User: How does this 92-residue minibinder sit on its target, the biotin carboxyl carrier protein of acetyl-CoA carboxylase from Alphaproteobacteria?

Starting design: SQESRNRSDFNFVLSTIYQAMGNLLYMMLQNKRKARAGSKGDRKYYKRENRKLLRKWQRLRMVAALLEMTFERLGKVDVEEFLDYILAALAN

Target: MSNPIDTKVISKLAEILDKTNLTELEYEDESCRISLSRNCGASVVPSFVQASAPVVQPAVVETKEEQDKDDNQMQNYENDPNAVKSPMVGVVYLSSDPTADTYVHVGDMVEAGTTVCLIEAMKTFNPVKAHKGGRVTKVLVEAGDPVEYGAPLIVIE

The predicted pose of the binder on its target:
Amino acid sequence: MSNPIDTKVISKLAEILDKTNLTELEYEDESCRISLSRNCGASVVPSFVQASAPVVQPAVVETKEEQDKDDNQMQNYENDPNAVKSPMVGVVYLSSDPTADTYVHVGDMVEAGTTVCLIEAMKTFNPVKAHKGGRVTKVLVEAGDPVEYGAPLIVIE
Amino acid sequence: SQESRNRSDFNFVLSTIYQAMGNLLYMMLQNKRKARAGSKGDRKYYKRENRKLLRKWQRLRMVAALLEMTFERLGKVDVEEFLDYILAALAN
């Protein structure tokens, strides 16, 4: 046996799995297959099957104190044809680097095709372009925010 | 062959980085959902937590860039060394 399994590598993988809160890490190619799992069947996960998925009830909570301003406005923009929407899941950036000025500011006039922000996916940075010309009236996200597909980013009127 | 083994090492480390980054993004999205559903104090808390996760995301991106450059220049990578870089990127 001239190439035993390296326990240092296995130990480091286990630590990575713990630090990233992964339940499983798998890798396979022609040369090797590695599979690590920390879910060993004990209820080590105090995971509440918080059924956030089966939410059917529209809890209309229109009290003014908790819902000061931001969440209702963000949801309203999801169906707004004036809102530029994220084409993918990722992390948003409003400039080309942290020291650069942002691509756009509120009040700027833009044309269709103007780059307004970037979305970082794991492998690429993807420019997001204005879908129409007009004035930037709102910027709905901050640099470093995670965004989902279809998330409203910037309003052009 | 040695060339095939070197590529397997590179692919293994790169896959590890991307799986870690994917879960960090998932955690950030879950935090954003919790912040939207919660009180003003919850929003501040989860925004701060997401800044910590974003720093780890950015560090892992740098580790991936270093991995690519190392393999391009040398044709091989040291797996244990790069796992240490990943662990350092995930440190608080």

Advisor: Every structure and outcome here is computed, and none is measured. Binder helices 1 and 3 cover a largely hydrophobic patch around target L13, I16 and Y27. Another side of helix 1 joins helix 2 against a second patch, including target V91, E120, M122 and P146.

User: Binder N11, F12 and S15 touch target Y27, F12 also meets target L13 and I34, and binder Q19 hydrogen-bonds to the target's E26 backbone. What does N11->V + F12->W + S15->Y + Q19->L do?

Advisor: The modelled interaction gets weaker, so the starting design remains the current lead. The binder shifts, W12 lies against target I5, I10 and L13, and the other mutated residues lose steady contact. Added bulk and lost hydrogen bonding may both contribute.

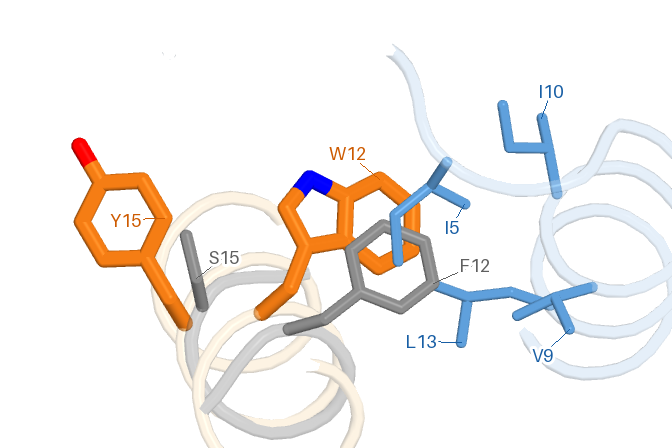
F12->W + S15->Y near target I5, V9, I10 and L13, with the old binder overlaid on the new pose, old side chains gray, new ones orange and target residues blue. Here and below, any dashes link polar atoms that lie close in one sampled model; some don't hold up in repeat predictions, and the text doesn't count them.

User: Binder M21 rests against target M122. What about M21->K?

Advisor: Predicted affinity is higher, and this variant becomes the current lead. K21 forms a salt bridge with target E120 and a hydrogen bond to the target's M122 backbone. Lysine probably suits the site because its long chain delivers a positive charge to those oxygens.

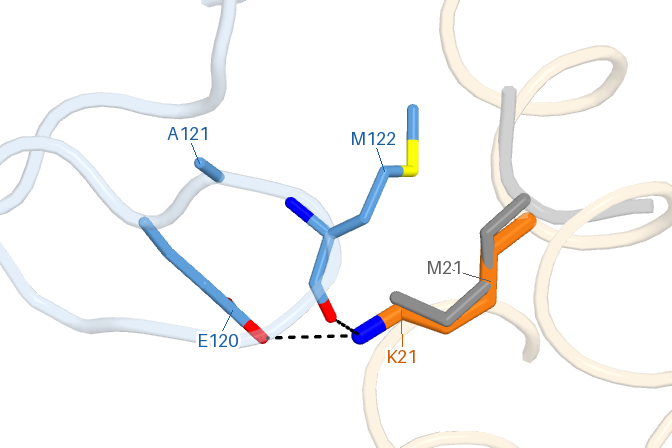
M21->K beside target E120, A121 and M122.

User: And F12->R + N23->T + K47->L + E80->M? Binder F12 sits among target L13, Y27, I34 and their neighbors, N23 bonds to the target's T20 backbone, K47 pairs with target E142, and E80 touches target K8 and K12.

Advisor: Predicted affinity is about the same, and the mutations are not kept. The pose moves, and of the new residues only M80 holds steady contact, with target K8, V9 and K12. Removing a negative charge near target D6 might offset some losses, but the contacts do not readily explain the tie.

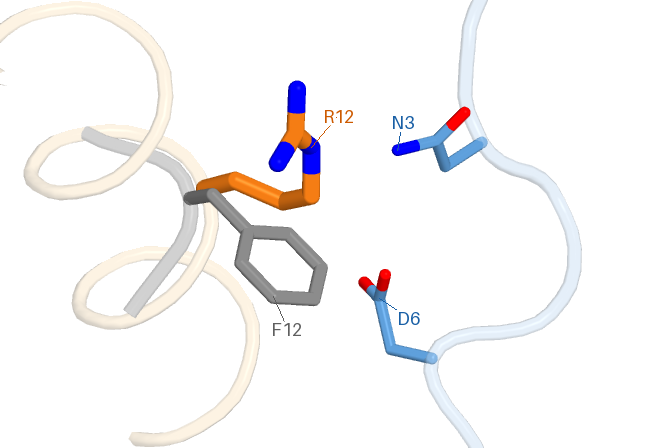
F12->R near target N3 and D6, with the old binder overlaid on the new pose.

User: Besides bonding to target T20, binder N23 touches target L22. How does N23->L fare?

Advisor: It is computed to be neutral, so N23 stays. Leucine lies against target T20 and L22, perhaps making up for the hydrogen bond with nonpolar contact.

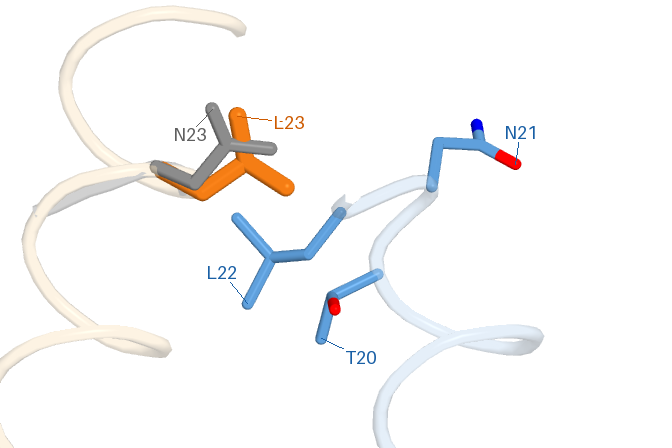
N23->L near target T20, N21 and L22, with the old binder overlaid on the new pose.

User: In helix 2, binder W57 touches target V91, E120, A121 and M122, and hydrogen-bonds to that glutamate. What happens with W57->F?

Advisor: The mutation is predicted to strengthen binding and joins the current lead. F57 retains contact with target V91 and E120, without the hydrogen bond. Binder K21 now leans on target M122, binder L54 reaches target V91, and binder Q58 hydrogen-bonds to target Y93. The smaller ring may let its neighbors settle closer.

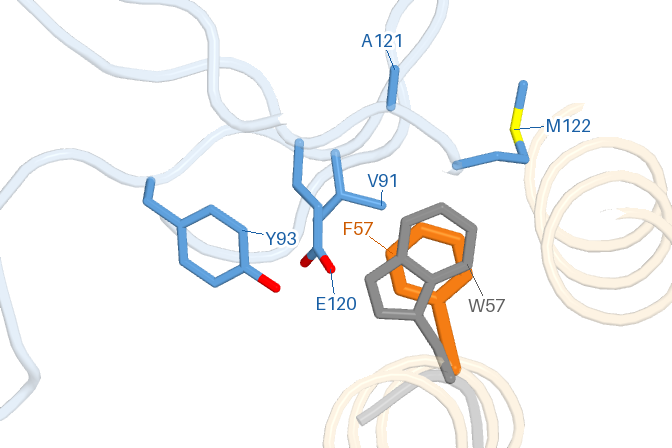
W57->F among target V91, Y93, E120, A121 and M122.

User: Binder S4, early in helix 1, has no steady target contact. What does S4->R do?

Advisor: The modelled interaction is essentially unchanged, and the mutation is set aside. R4 forms a salt bridge with target E30, but such a pair may gain little at the rim, where water competes.

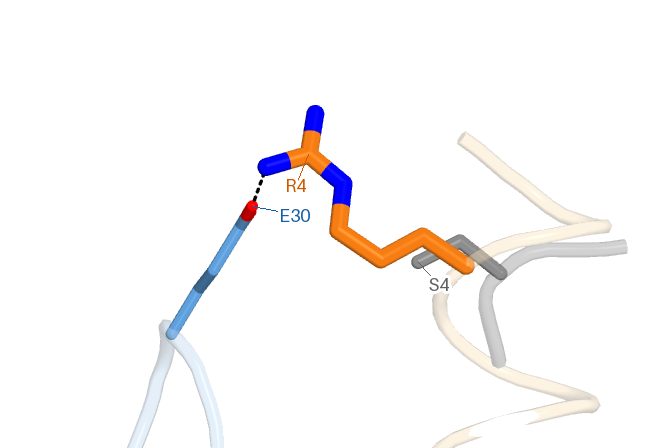
S4->R beside target E30.

User: What about S4->R + F12->L + T16->V + N23->Q? Binder S4 has no steady partner, F12 touches target L13 and Y27, T16 touches target I16, and N23 meets target T20 and L22.

Advisor: Together they are predicted to improve binding, and all four enter the current lead. R4 only grazes target E30, while L12 meets target Y27 and I34. V16 nestles against target L13, I16 and L25, plausibly a better setting for a methyl than for threonine's hydroxyl. Q23 spans target T20, N21 and L22 and hydrogen-bonds to the N21 backbone. No single mutation can take the credit, though S4->R alone is neutral.

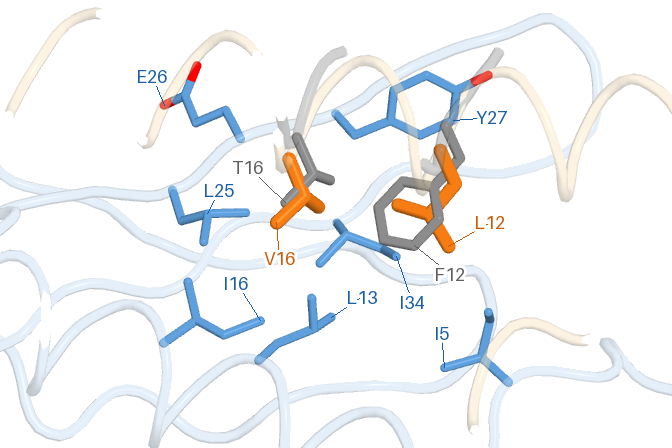
F12->L + T16->V near target L13, I16, L25, Y27 and I34.

User: Binder K21 engages target E120 and the target's M122 backbone. How does K21->L compare?

Advisor: Predicted affinity is lower, so lysine stays. Leucine still touches target M122 but makes neither the salt bridge nor the hydrogen bond, suggesting that nonpolar contact cannot replace them.

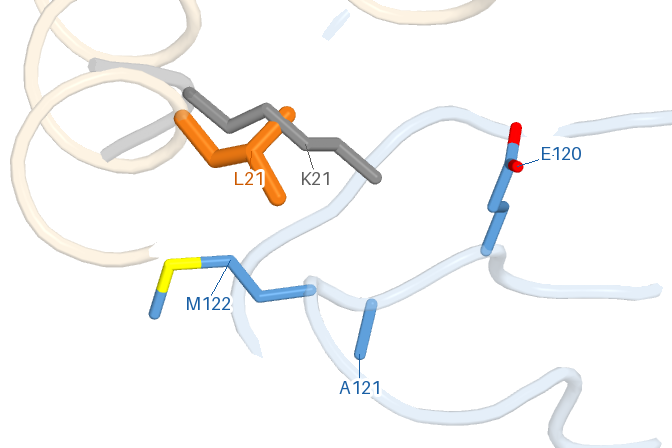
K21->L beside target E120, A121 and M122.

User: In helix 3, binder I86 touches target I16. What about I86->L?

Advisor: Predicted binding holds level, and the current lead stands. Leucine meets the same target residue, so either branching pattern seems to fit.

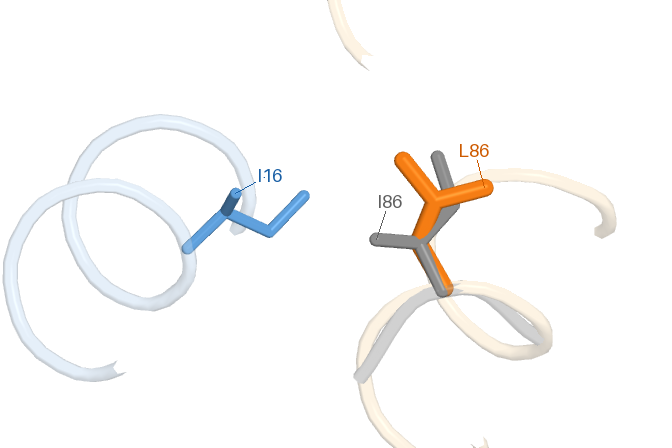
I86->L beside target I16.

User: Binder A20 just brushes target T20. What follows from A20->G?

Advisor: There is little change in predicted affinity, and alanine stays. Glycine also skims target T20, suggesting that the methyl contributes little to the interface.

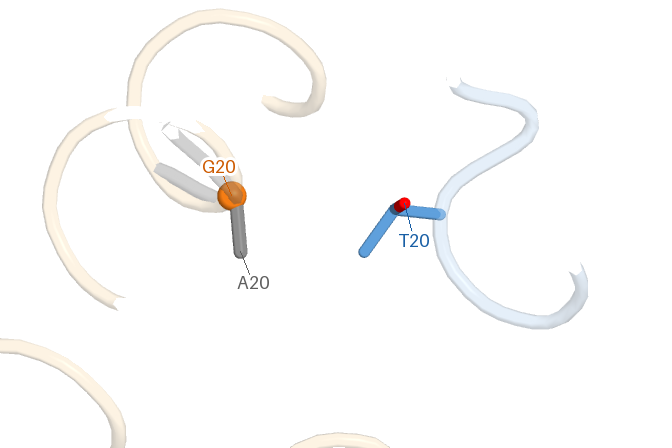
A20->G beside target T20.

User: Binder L83 lies against V9, K12, L13 and I16 of the target helix. What does L83->H do?

Advisor: It is computed to be unfavorable and is dropped. Histidine hydrogen-bonds to target E15 and the target's K12 backbone but leaves target V9 and L13. The binder shifts, losing helix 1 contacts with target Y27, D29 and I34. A polar ring probably fits this hydrophobic spot poorly, despite its new bonds.

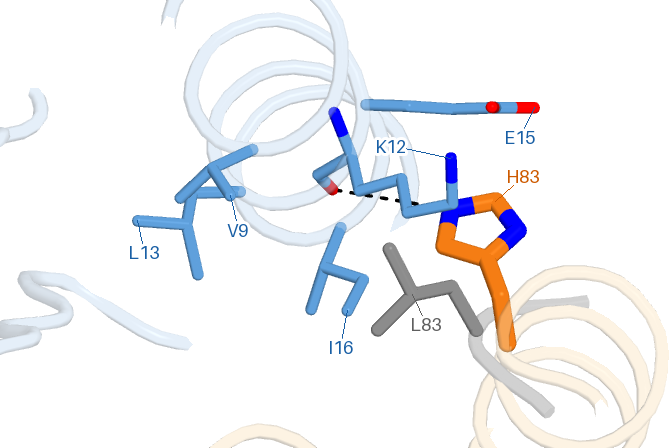
L83->H among target V9, K12, L13, E15 and I16.

User: Farther along, binder L90 touches target I16, K19 and T20. How about L90->F?

Advisor: The modelled interaction is about as strong as before, and leucine stays. F90 keeps target K19 and T20 but loses target I16. There may be room for a ring near this end of the helix, with no evident gain.

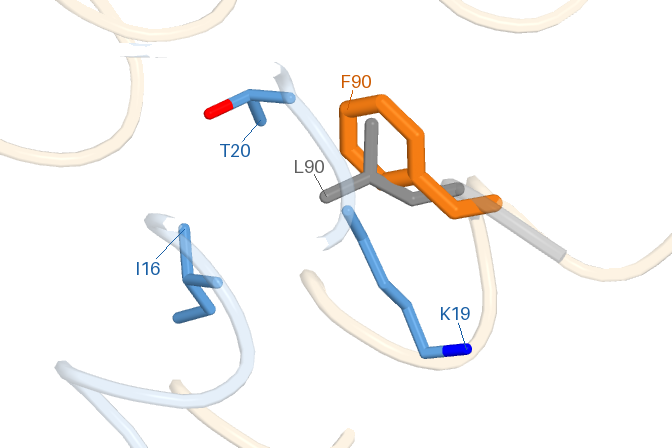
L90->F beside target I16, K19 and T20.

User: Binder Q23 covers target T20, N21 and L22 and bonds to the backbone there. What happens with Q23->L?

Advisor: This is predicted to impair binding, so glutamine stays. Leucine touches the same residues without the hydrogen bond, and binder V16 loses target L13. Since N23->L also removes a hydrogen bond yet is neutral, glutamine's particular reach, or the changed surroundings, may be what matters.

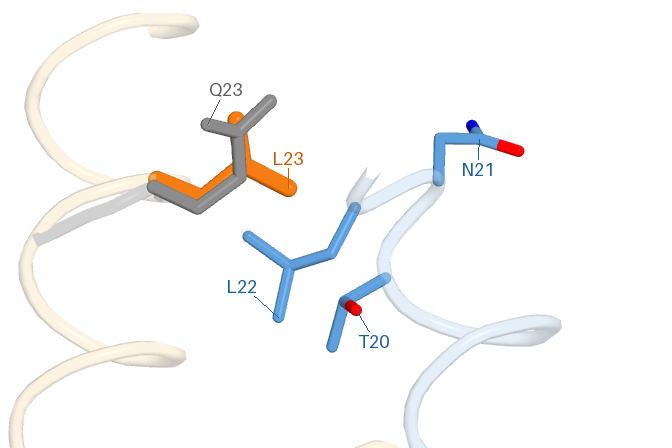
Q23->L beside target T20, N21 and L22.

User: Consider D9->Q + V16->T + K21->M + F57->W. Binder D9 has no steady partner, V16 meets target L13, I16 and L25, K21 engages target E120 and M122, and F57 touches target V91 and E120.

Advisor: The modelled interaction gets weaker, and the current lead stands. Q9 finds no partner, T16 loses target L25, and M21 only grazes lysine's partners. W57 regains its bond to target E120, while binder Q58 loses its bond to target Y93. Undoing two individually favorable mutations is a likely cause, though this variant cannot separate their effects.

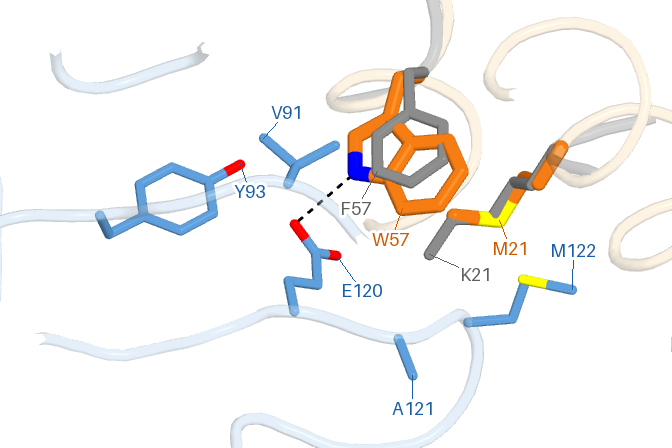
F57->W + K21->M among target V91, Y93, E120, A121 and M122.

User: What does L83->V do, given that this binder leucine touches target V9, K12, L13 and I16?

Advisor: Predicted affinity hardly moves, and leucine is retained. Valine reaches only target K12 and L13, while binder E80 gains salt bridges with target K8 and K12. These may compensate for the smaller hydrophobic contact.

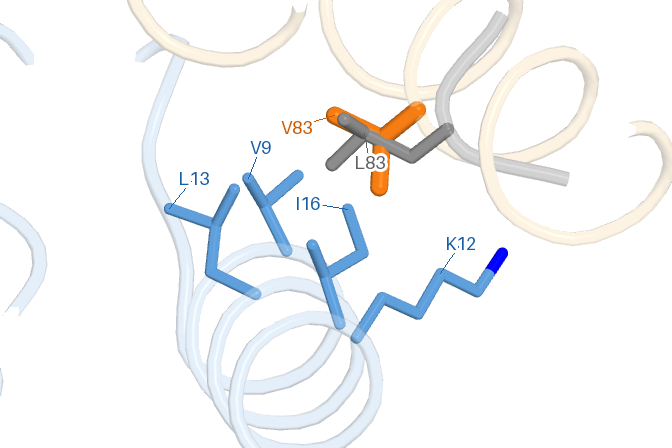
L83->V among target V9, K12, L13 and I16.

User: Binder R36 has no steady target contact in the current lead. And R36->K?

Advisor: The swap is computed to be neutral and is not kept. Lysine preserves the charge and only brushes target M74, so the position seems peripheral.

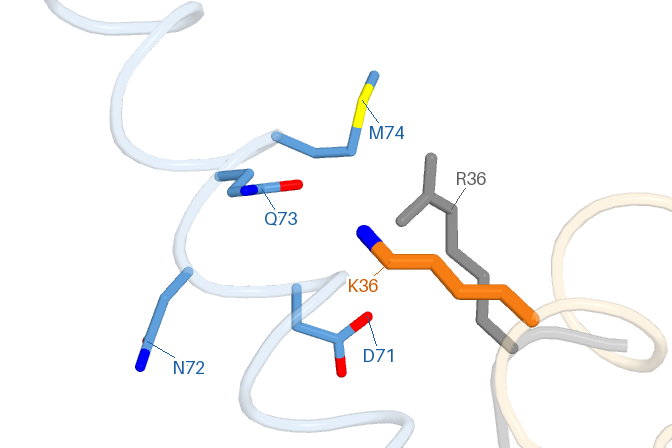
R36->K near target D71, N72, Q73 and M74.

User: How about K21->R + R33->Q + L83->F + L87->Y? Binder K21 and R33 pair with target E120 and E148, respectively, while binder L83 and L87 line the target helix around K12 and I16.

Advisor: The combination is predicted to weaken binding and is discarded. R21 keeps the salt bridge and F83 keeps leucine's partners, but Q33 scarcely reaches target E148, and Y87 touches only target K19 and T20. The binder shifts, losing helix 1 contacts with target Y27, D29 and I34. The larger rings may displace it, although no mutation is isolated.

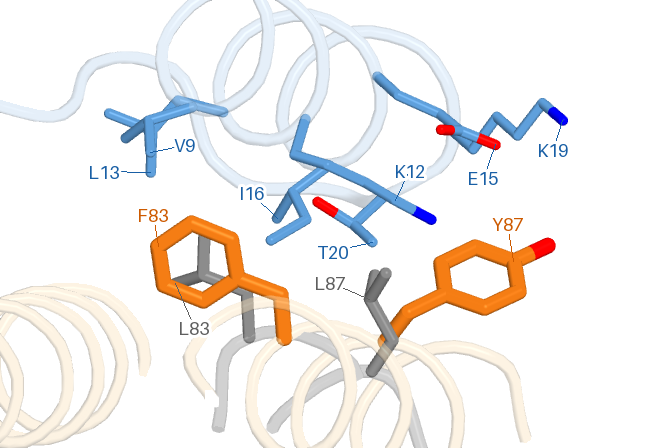
L83->F + L87->Y along target V9, K12, L13, E15, I16, K19 and T20.

User: Binder N11 rests against target Y27. What does N11->K do?

Advisor: Predicted binding is much the same, so asparagine stays. Lysine also lies against target Y27, apparently gaining nothing from its charge.

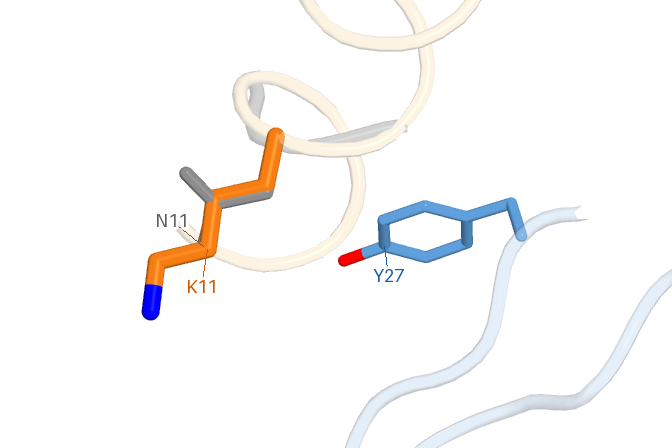
N11->K beside target Y27.

User: Which design is best overall?

Advisor: It is the current lead, carrying S4->R + F12->L + T16->V + M21->K + N23->Q + W57->F. Its modelled interaction is far stronger than the starting design's, and its interface is predicted with confidence.

Final design: SQERRNRSDFNLVLSVIYQAKGQLLYMMLQNKRKARAGSKGDRKYYKRENRKLLRKFQRLRMVAALLEMTFERLGKVDVEEFLDYILAALAN

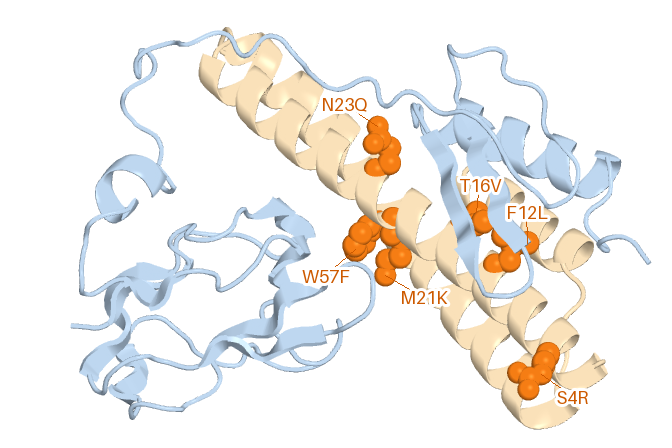
The whole final complex, with the target pale blue, the binder pale orange and side chains that differ from the start as orange spheres.

User: What does this target want from a binder?

Advisor: Around target E120 and M122, the predictions favor lysine over methionine or leucine at binder position 21, and phenylalanine over tryptophan at 57. Single mutations support both choices. Binder R61 also pairs with target E120, and binder L25, M28 and L29 cover target P146, though these positions are untested.

On the other patch, the predictions favor modest aliphatic side chains on the binder: L12 and V16, supported only as part of a group, and leucine or valine at 83, with L87 alongside. At binder position 23 they prefer glutamine, which reaches the target backbone, to leucine.

They argue against removing the charge at 21, placing histidine at 83, and combinations that put larger aromatics at 12 and 15 or at 83 and 87. The single swaps at binder positions 4, 11, 20, 36, 86 and 90 leave predicted affinity about level, even when one adds a salt bridge.